# Redesigning a minibinder against UPF0237 protein SAMN02745163_00613

The target is UPF0237 protein SAMN02745163_00613 from Clostridium, and the binder is a 92-residue minibinder.

Target sequence: MKAVVTVIGKDRVGIIYDVSKILAESDINIINISQTIMDGYFTMIMITEIDNSTKNISEIKDIFDKFSKNSNLDVKVQHEDIFNSMHKI

Starting binder sequence: SLAFKFIAAEVFLDIIAKRTDDSSLVRKLKKIIEDLADGKEMSEREFERLVADALREARKDPNEEARELVRALAAFLREIYREVEARRRAAQ

Predicted complex (target, then binder):
């Protein structure tokens, strides 16, 4: 099972470290990273593999929701099925 | 990839929707995203008019973060438009 982790917020030092730490602590493997800065906003999309995680997708969503509130970043965790909604492109 | 850019645009829109009470602005931005995703043919002039209209409306928004986020989303939408048009030309 794959999860898509999207991180958006004003660019600052340590964003990738902070997100990667949470993923590592949950035994989540990062498969792919796409990152850009657009008009001062950091945007990162990570494709992750959660099969070996100590946590299920609902628990991972909750961890990142708490992180978002404490870090002035917006993090959304979605199931890989969002790629099916992009079939028209 | 183009799929990644659309994912980012949708998340930007979700964040904007939390920062503004202007549902008209959110609907305008959502429509632009949907039209690009559906492959609707748009001239560059029409695309830029739609983006400019959304930016003009956003400038009136009392929430500074909402204004900033709309500018960032506009930059993303321009990247998406360029890639969609490049793919259309390559398919001709």
């Amino acid at each position: 099972m794959k999860a898509v982790v999207t991180v958006i917020g004003k660019d600052r030092v340590g964003i990738i470290y902070d997100v990667s730490k949470i993923l590592a602590e949950s035994d989540i493997n990062i498969i792919n990273i796409s990152q850009t800065i657009m008009d001062g906003y950091f945007t990162m999309i990570m494709i992750t593999e959660i099969d070996n995680s100590t946590k299920n997708i609902s628990e991972i969503k909750d961890i990142f929701d708490k992180f978002s509130k404490n870090s002035n970043l917006d993090v959304k965790v979605q199931h890989e099925d969002i790629f099916n909604s992009m079939h028209k492109i | 990839s183009l799929a990644f850019k659309f994912i980012a645009a949708e998340v930007f829109l979700d964040i904007i929707a939390k920062r503004t009470d202007d549902s008209s602005l959110v609907r305008k931005l959502k429509k632009i995203i949907e039209d690009l995703a559906d492959g609707k043919e748009m001239s560059e002039r029409e695309f830029e008019r739609l983006v400019a209209d959304a930016l003009r409306e956003a400038r009136k928004d009392p929430n500074e973060e909402a204004r900033e986020l709309v500018r960032a989303l506009a930059a993303f939408l321009r990247e998406i438009y360029r890639e969609v048009e490049a793919r259309r030309r390559a398919a001709q």

Everything below, structures and verdicts alike, is computed from a model's view of the interface; nothing has been measured.

## A8→V

The first mutation, A8→V on the binder's helix 1, makes a better predicted binder. In the starting design A8 sits close to the target's strand residues I8, T43 and I45 but makes little of them. V8 settles firmly against T43 and I45. The likely reason is size: valine adds nonpolar surface where alanine leaves the contact thin. Some neighbors shift too, with binder I7 gaining M86 while F12 loses Y41, so the gain is not purely local. V8 is carried forward in the working design.

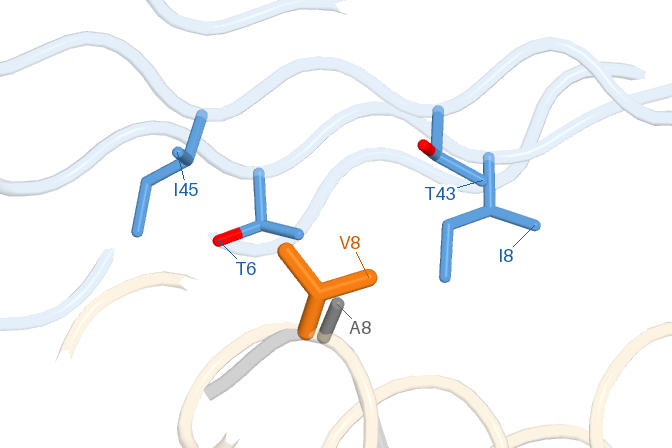
A8→V on the binder, with target residues T6, I8, T43 and I45; the old side chain is gray, the new one orange and the target blue. Throughout, dashed lines are the polar contacts of just the one model drawn; the text follows the consensus of the predictions, so the two can differ.

## R19→Y

Mutating R19→Y, near the end of helix 1, is strongly disfavored by the calculation. R19 forms a salt bridge with the target's D74, a strand residue. Y19 makes no steady contact with the target at all. Tyrosine carries no positive charge to answer the aspartate, which probably accounts for much of the loss. A new hydrogen bond between binder E65 and target Y41 does not make up for it. The working design keeps R19.

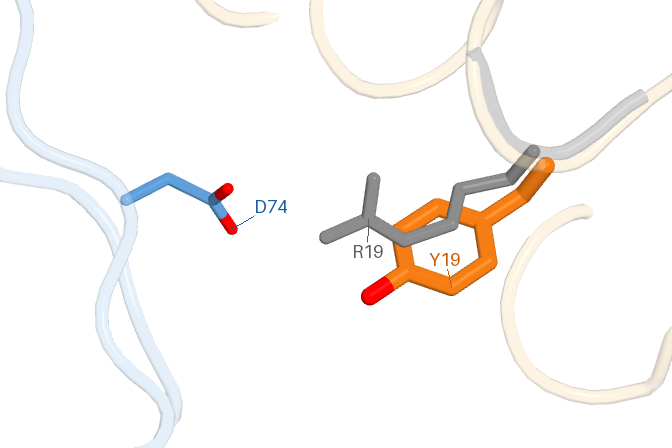
R19→Y on the binder, shown with target residue D74.

## R19→G with E65→K

This design pairs R19→G on helix 1 with E65→K on helix 4, and the modelled interface deteriorates. The two positions flank the same target residue, D74. At the start R19 pairs with it while E65 places a like charge nearby. Afterward G19 touches nothing and K65 takes over the salt bridge.

So the charge pairing survives, but relocated, and the exchange is still a losing one. The contacts do not say why, and with both mutations made together neither can be blamed alone. Both are dropped.

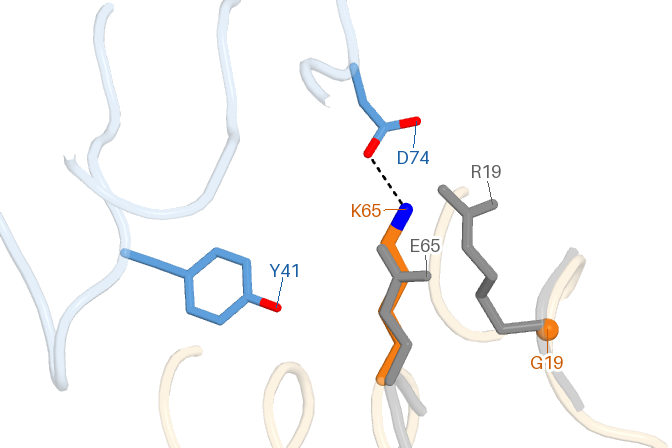
R19→G and E65→K on the binder, shown with target residues Y41 and D74.

## E65→Y

On its own, E65→Y on helix 4 gives a far poorer predicted binder. The new side chain looks well occupied: where E65 merely sat near the like-charged D74, Y65 lies against target Y41 and hydrogen-bonds to D74. Elsewhere, though, binder I7 loses M86 and A75 loses M38. The bulk of tyrosine may disturb the fit of the helices, but that is only an inference, and the local contacts alone would not have foretold so large a drop. E65 stays.

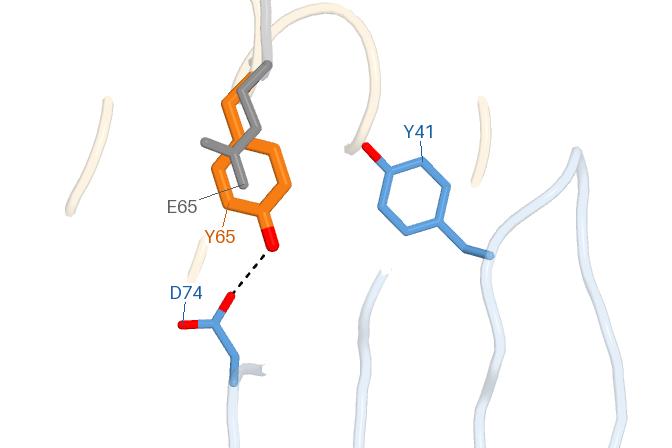
E65→Y on the binder, shown with target residues Y41 and D74.

## A75→M

A75→M, also on helix 4, leaves the prediction about where it was. A75 rests against M38, at the edge of a target strand. M75 reaches the neighboring loop residue D39 instead. One modest contact replaces another, and methionine's extra nonpolar surface probably gains little beside a charged aspartate. With no clear benefit, the working design keeps A75.

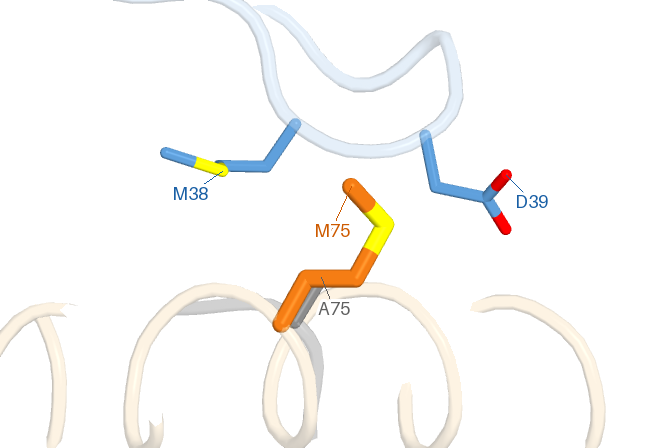
A75→M on the binder, shown with target residues M38 and D39.

## D14→F

Replacing D14 with phenylalanine, midway along helix 1, makes the modelled interface much worse. D14 forms a salt bridge with K76, a lysine on a target strand. For the variant, the model offers no placement of F14 that can be trusted, so its new contacts cannot be read. What is certain is that phenylalanine has no charge with which to pair K76, and that is a plausible source of the loss. D14 remains.

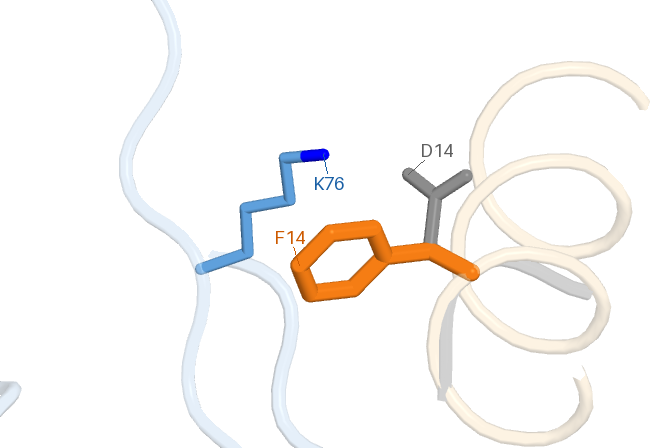
D14→F on the binder, shown with target residue K76.

## F4→Y with V8→Y

Here two helix 1 residues become tyrosine together, F4→Y and V8→Y, and the result is a far poorer predicted binder. Y4 keeps the contacts of F4: target S34, I45, I47 and F83. Y8 actually reaches further than V8, touching T6 and M44 as well as T43 and I45, and its side chain hydrogen-bonds to the target backbone at S34, M44 and I45.

More contact does not mean a better prediction here. Binder E68 also loses its contacts with Y41, on another part of the interface. One possibility is that tyrosine is too large for the space at position 8, but the mutations were made together, so the fault cannot be assigned. The working design retains F4 and V8.

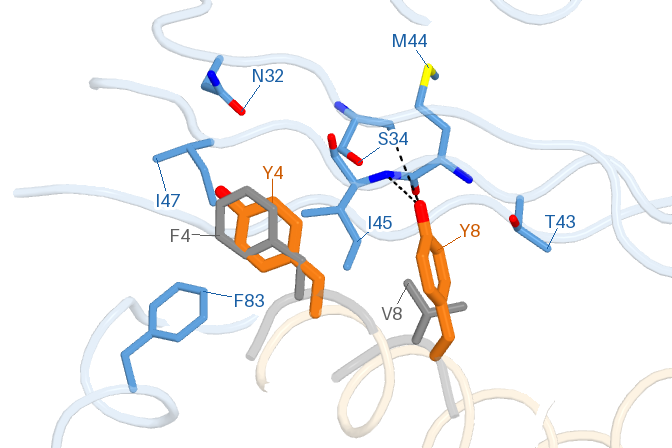
F4→Y and V8→Y on the binder, shown with target residues N32, S34, T43, M44, I45, I47 and F83.

## I15→H

I15→H on helix 1 is heavily disfavored by the calculation. I15 lies against I8 and D74 on the target's strands, offering a nonpolar surface to the isoleucine. The model gives no dependable position for H15, so there are no new contacts to compare. Histidine is more polar than isoleucine, and a poorer match to I8 is a reasonable guess at the cause. I15 is kept.

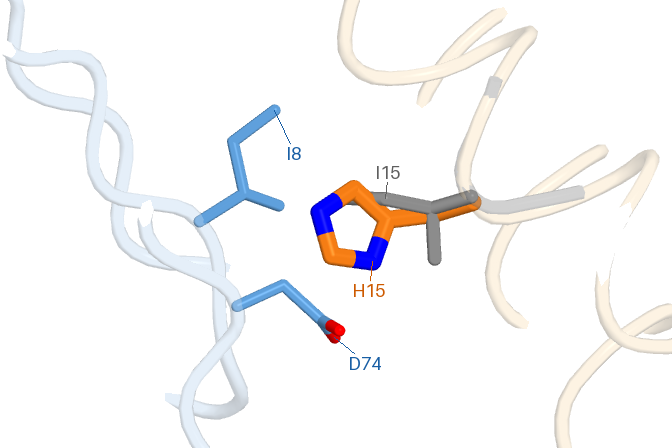
I15→H on the binder, laid onto the earlier design's pose and shown with target residues I8 and D74.

## D14→Y

With D14→Y the modelled interface again falls far below that of the working design. The salt bridge to target K76 disappears, and Y14 makes only marginal contact with that lysine. Tyrosine, like phenylalanine at this position, lacks the negative charge, which fits the large loss in both cases. Other contacts slip as well: V8 no longer rests on I45, and E68 gives up its hydrogen bond to Y41. D14 stays in place.

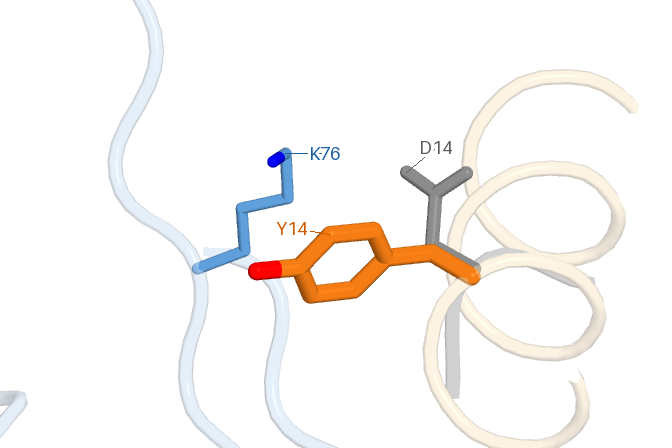
D14→Y on the binder, shown with target residue K76.

## F6→W with F76→K

This design joins F6→W on helix 1 to F76→K on helix 4, and it is a much poorer predicted binder. F6 begins in good contact with M86 and I89 near the target's C-terminal end; W6 only grazes them. K76 still lies along target M38, as F76 did, but nearby A72 loses Y41 and E79 loses M38.

The weakened contact at position 6 suggests that the larger tryptophan fits poorly there. Still, the pair was tested as one, so the share owed to each mutation is unknown. Neither is adopted.

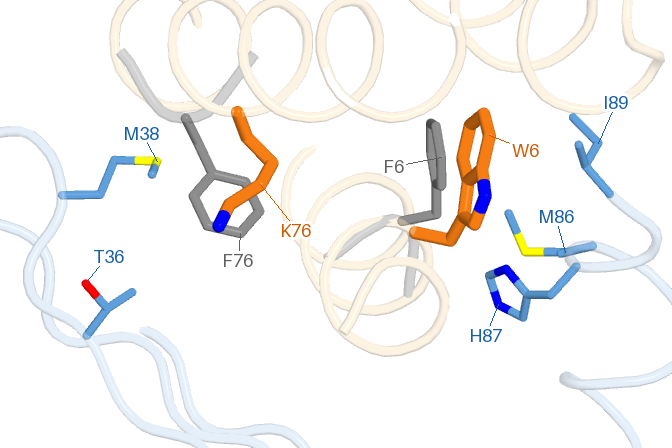
F6→W and F76→K on the binder, shown with target residues T36, M38, M86, H87 and I89.

## F76→Q

F76→Q on helix 4 is favored by the calculation. The direct contact hardly changes: Q76 rests on target M38 just as F76 did. Away from the site, binder F12 regains contact with Y41. A plausible reading is that this position lies at the interface's edge, where a polar side chain with some length serves better than an exposed aromatic ring, though the contacts do not prove it. Q76 joins V8 in the working design.

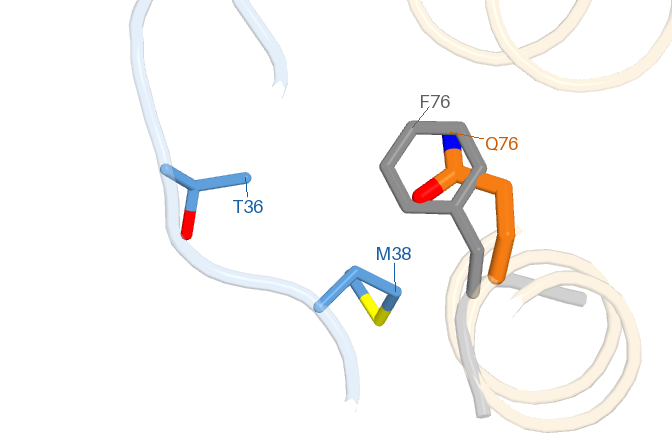
F76→Q on the binder, shown with target residues T36 and M38.

## F4→E with I15→A

Two helix 1 mutations, F4→E and I15→A, together leave the prediction essentially unchanged. E4 holds on to I45 and F83 but gives up S34 and I47. A15 keeps D74 and loses I8. Against those losses, binder K18 forms a new salt bridge with D74, and I7 reaches T6. These gains may offset the trimmed contacts, although the balance cannot be divided between the two mutations. The working design is not altered.

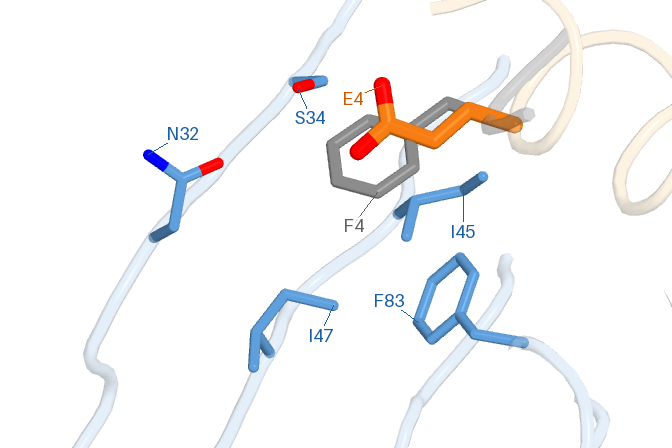
F4→E on the binder, shown with target residues N32, S34, I45, I47 and F83.

## F12→S with I15→H

F12→S and I15→H, both on helix 1, produce a far poorer predicted binder. F12 covers target I8, Y41 and T43, while I15 touches I8 and D74. Neither replacement is placed reliably by the model. Both exchange nonpolar surface for something more polar, which suits I8 badly. I15→H was already very costly alone, so this result says little about F12→S by itself. Both original residues stay.

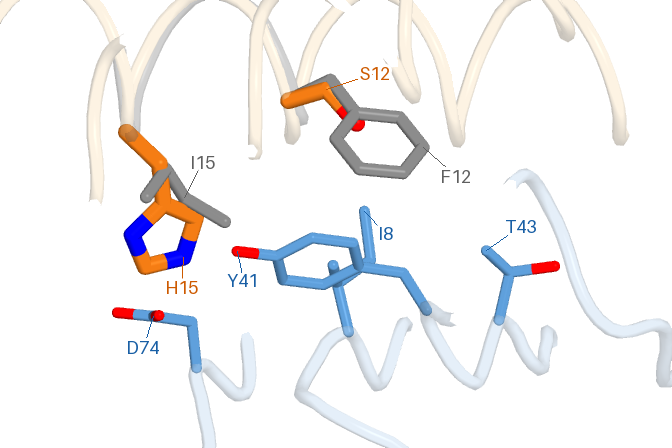
F12→S and I15→H on the binder, laid onto the earlier design's pose and shown with target residues I8, Y41, T43 and D74.

## E68→D

Shortening E68 to aspartate on helix 4 makes no real difference to the prediction. E68 forms a salt bridge with target K10 and lies against Y41, and D68 does both. The shared negative charge is the simplest explanation for the even result. With nothing gained, E68 is retained.

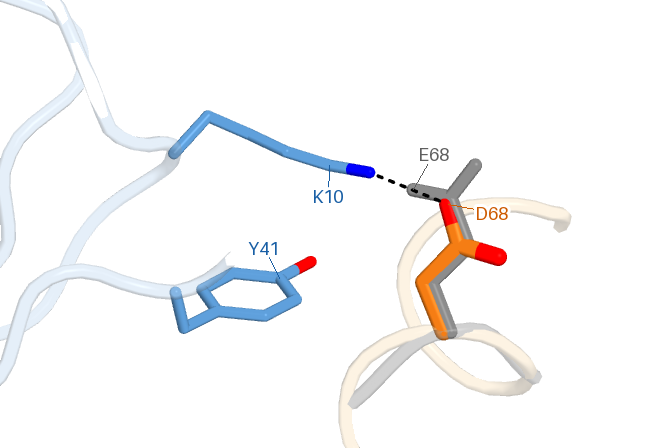
E68→D on the binder, shown with target residues K10 and Y41.

## F4→E

Tested alone, F4→E comes out level with the working design. The glutamate keeps I45 and F83, loses I47, and exchanges its contact with S34 for a hydrogen bond to that serine. That polar contact may compensate for the lost aromatic surface. F4 is kept, but this position evidently tolerates a charged side chain in the model.

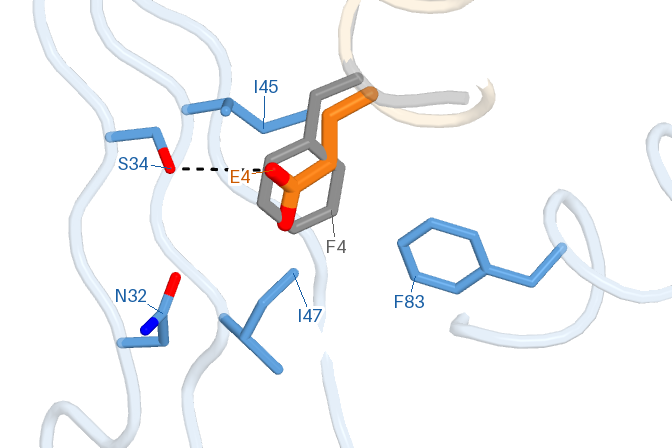
F4→E on the binder, shown with target residues N32, S34, I45, I47 and F83.

## I15→T

I15→T on helix 1 makes the modelled interface worse, though not as severely as histidine did. T15 still touches both I8 and D74, and L2 and I7 even pick up contacts elsewhere. The count of neighbors therefore does not explain the loss. Threonine's polar hydroxyl, set against I8 in place of purely nonpolar surface, is a likely contributor. I15 stays.

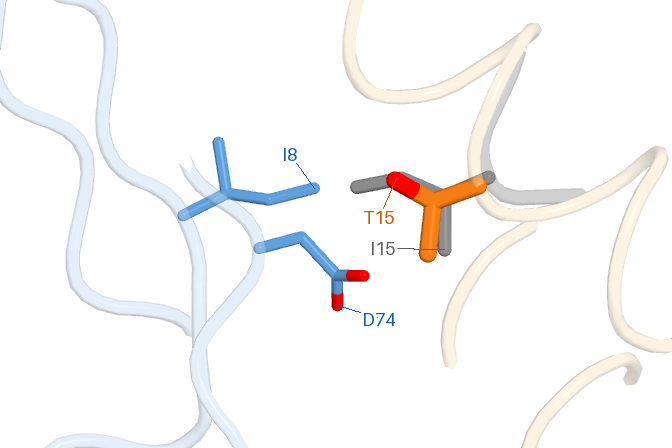
I15→T on the binder, shown with target residues I8 and D74.

## E68→W

Placing tryptophan at position 68 on helix 4 gives a far poorer predicted binder. E68 pairs with K10 and rests on Y41. The model finds no trustworthy position for W68, so its contacts are unknown. The loss of negative charge opposite K10 is the clearest chemical change, and tryptophan's bulk may add to the problem. E68 remains.

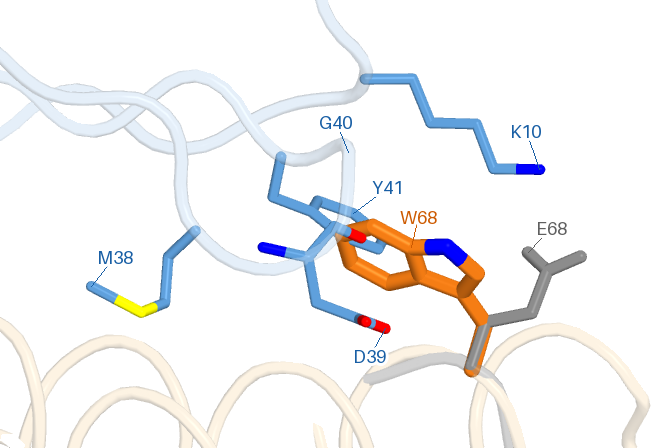
E68→W on the binder, laid onto the earlier design's pose and shown with target residues K10, M38, D39, G40 and Y41.

## I7→V with A37→K

This design combines I7→V on helix 1 with A37→K on helix 2, and the modelled interface improves. V7 keeps I7's contacts with I45, I82 and F83 and adds M86, so the slightly smaller side chain may nestle better among them. Position 37 has no steady target contact before or after. The structure thus points toward V7, but without separate tests the credit stays shared. Both mutations enter the working design.

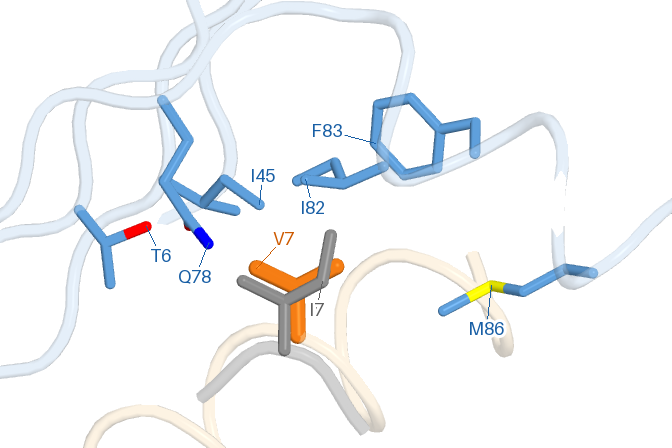
I7→V on the binder, shown with target residues T6, I45, Q78, I82, F83 and M86.

## The resulting design

The best design carries I7→V, A8→V, A37→K and F76→Q, and is a far better predicted binder than the starting one.

Final binder sequence: SLAFKFVVAEVFLDIIAKRTDDSSLVRKLKKIIEDLKDGKEMSEREFERLVADALREARKDPNEEARELVRALAAQLREIYREVEARRRAAQ

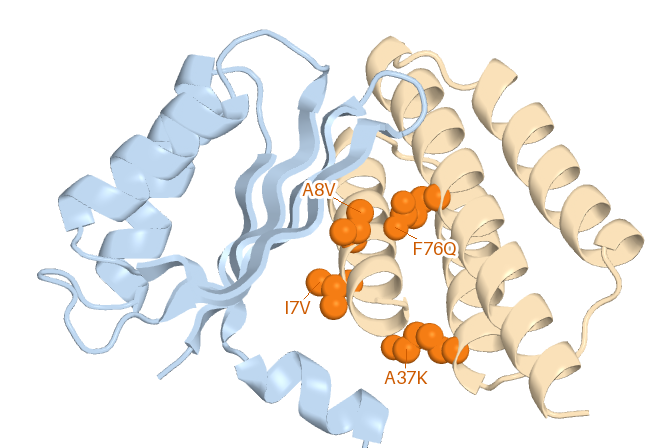
The whole final complex, with the target pale blue, the binder pale orange and the side chains that differ from the start as orange spheres.

## What this target wants from a binder

The predictions favor a binder whose helix 1 lays a compact nonpolar face on the target's strands and C-terminal helix. Position 8 wants valine rather than alanine, against T43 and I45; tyrosine there is suspect, though tested only alongside F4→Y. Valine at position 7 suits I45, I82, F83 and M86, with the caveat that it arrived with A37→K. Position 15 favors isoleucine beside I8: histidine and threonine both hurt, while alanine was tolerated only in company with F4→E. Position 4 is more forgiving, accepting phenylalanine or glutamate.

Around this face, charges should answer charges. D14 opposite K76 is worth keeping, since both aromatic replacements fare far worse. R19 opposite D74 also looks valuable, and moving the positive charge to position 65 did not rescue its removal. At position 68, either acid serves opposite K10 and beside Y41, whereas tryptophan does not.

On helix 4, glutamine at position 76 is preferred to phenylalanine near M38. Lysine there remains unresolved, because it was tried only with F6→W. E65 sits near the like-charged D74 and looks like a flaw, yet neither tyrosine alone nor lysine paired with R19→G improved on it.

The broader caution is against large aromatics added for extra contact. Tyrosine at 65, and the tyrosine pair at 4 and 8, gained contacts and still lost ground. For this target, the model rewards fit and matched charge over sheer reach.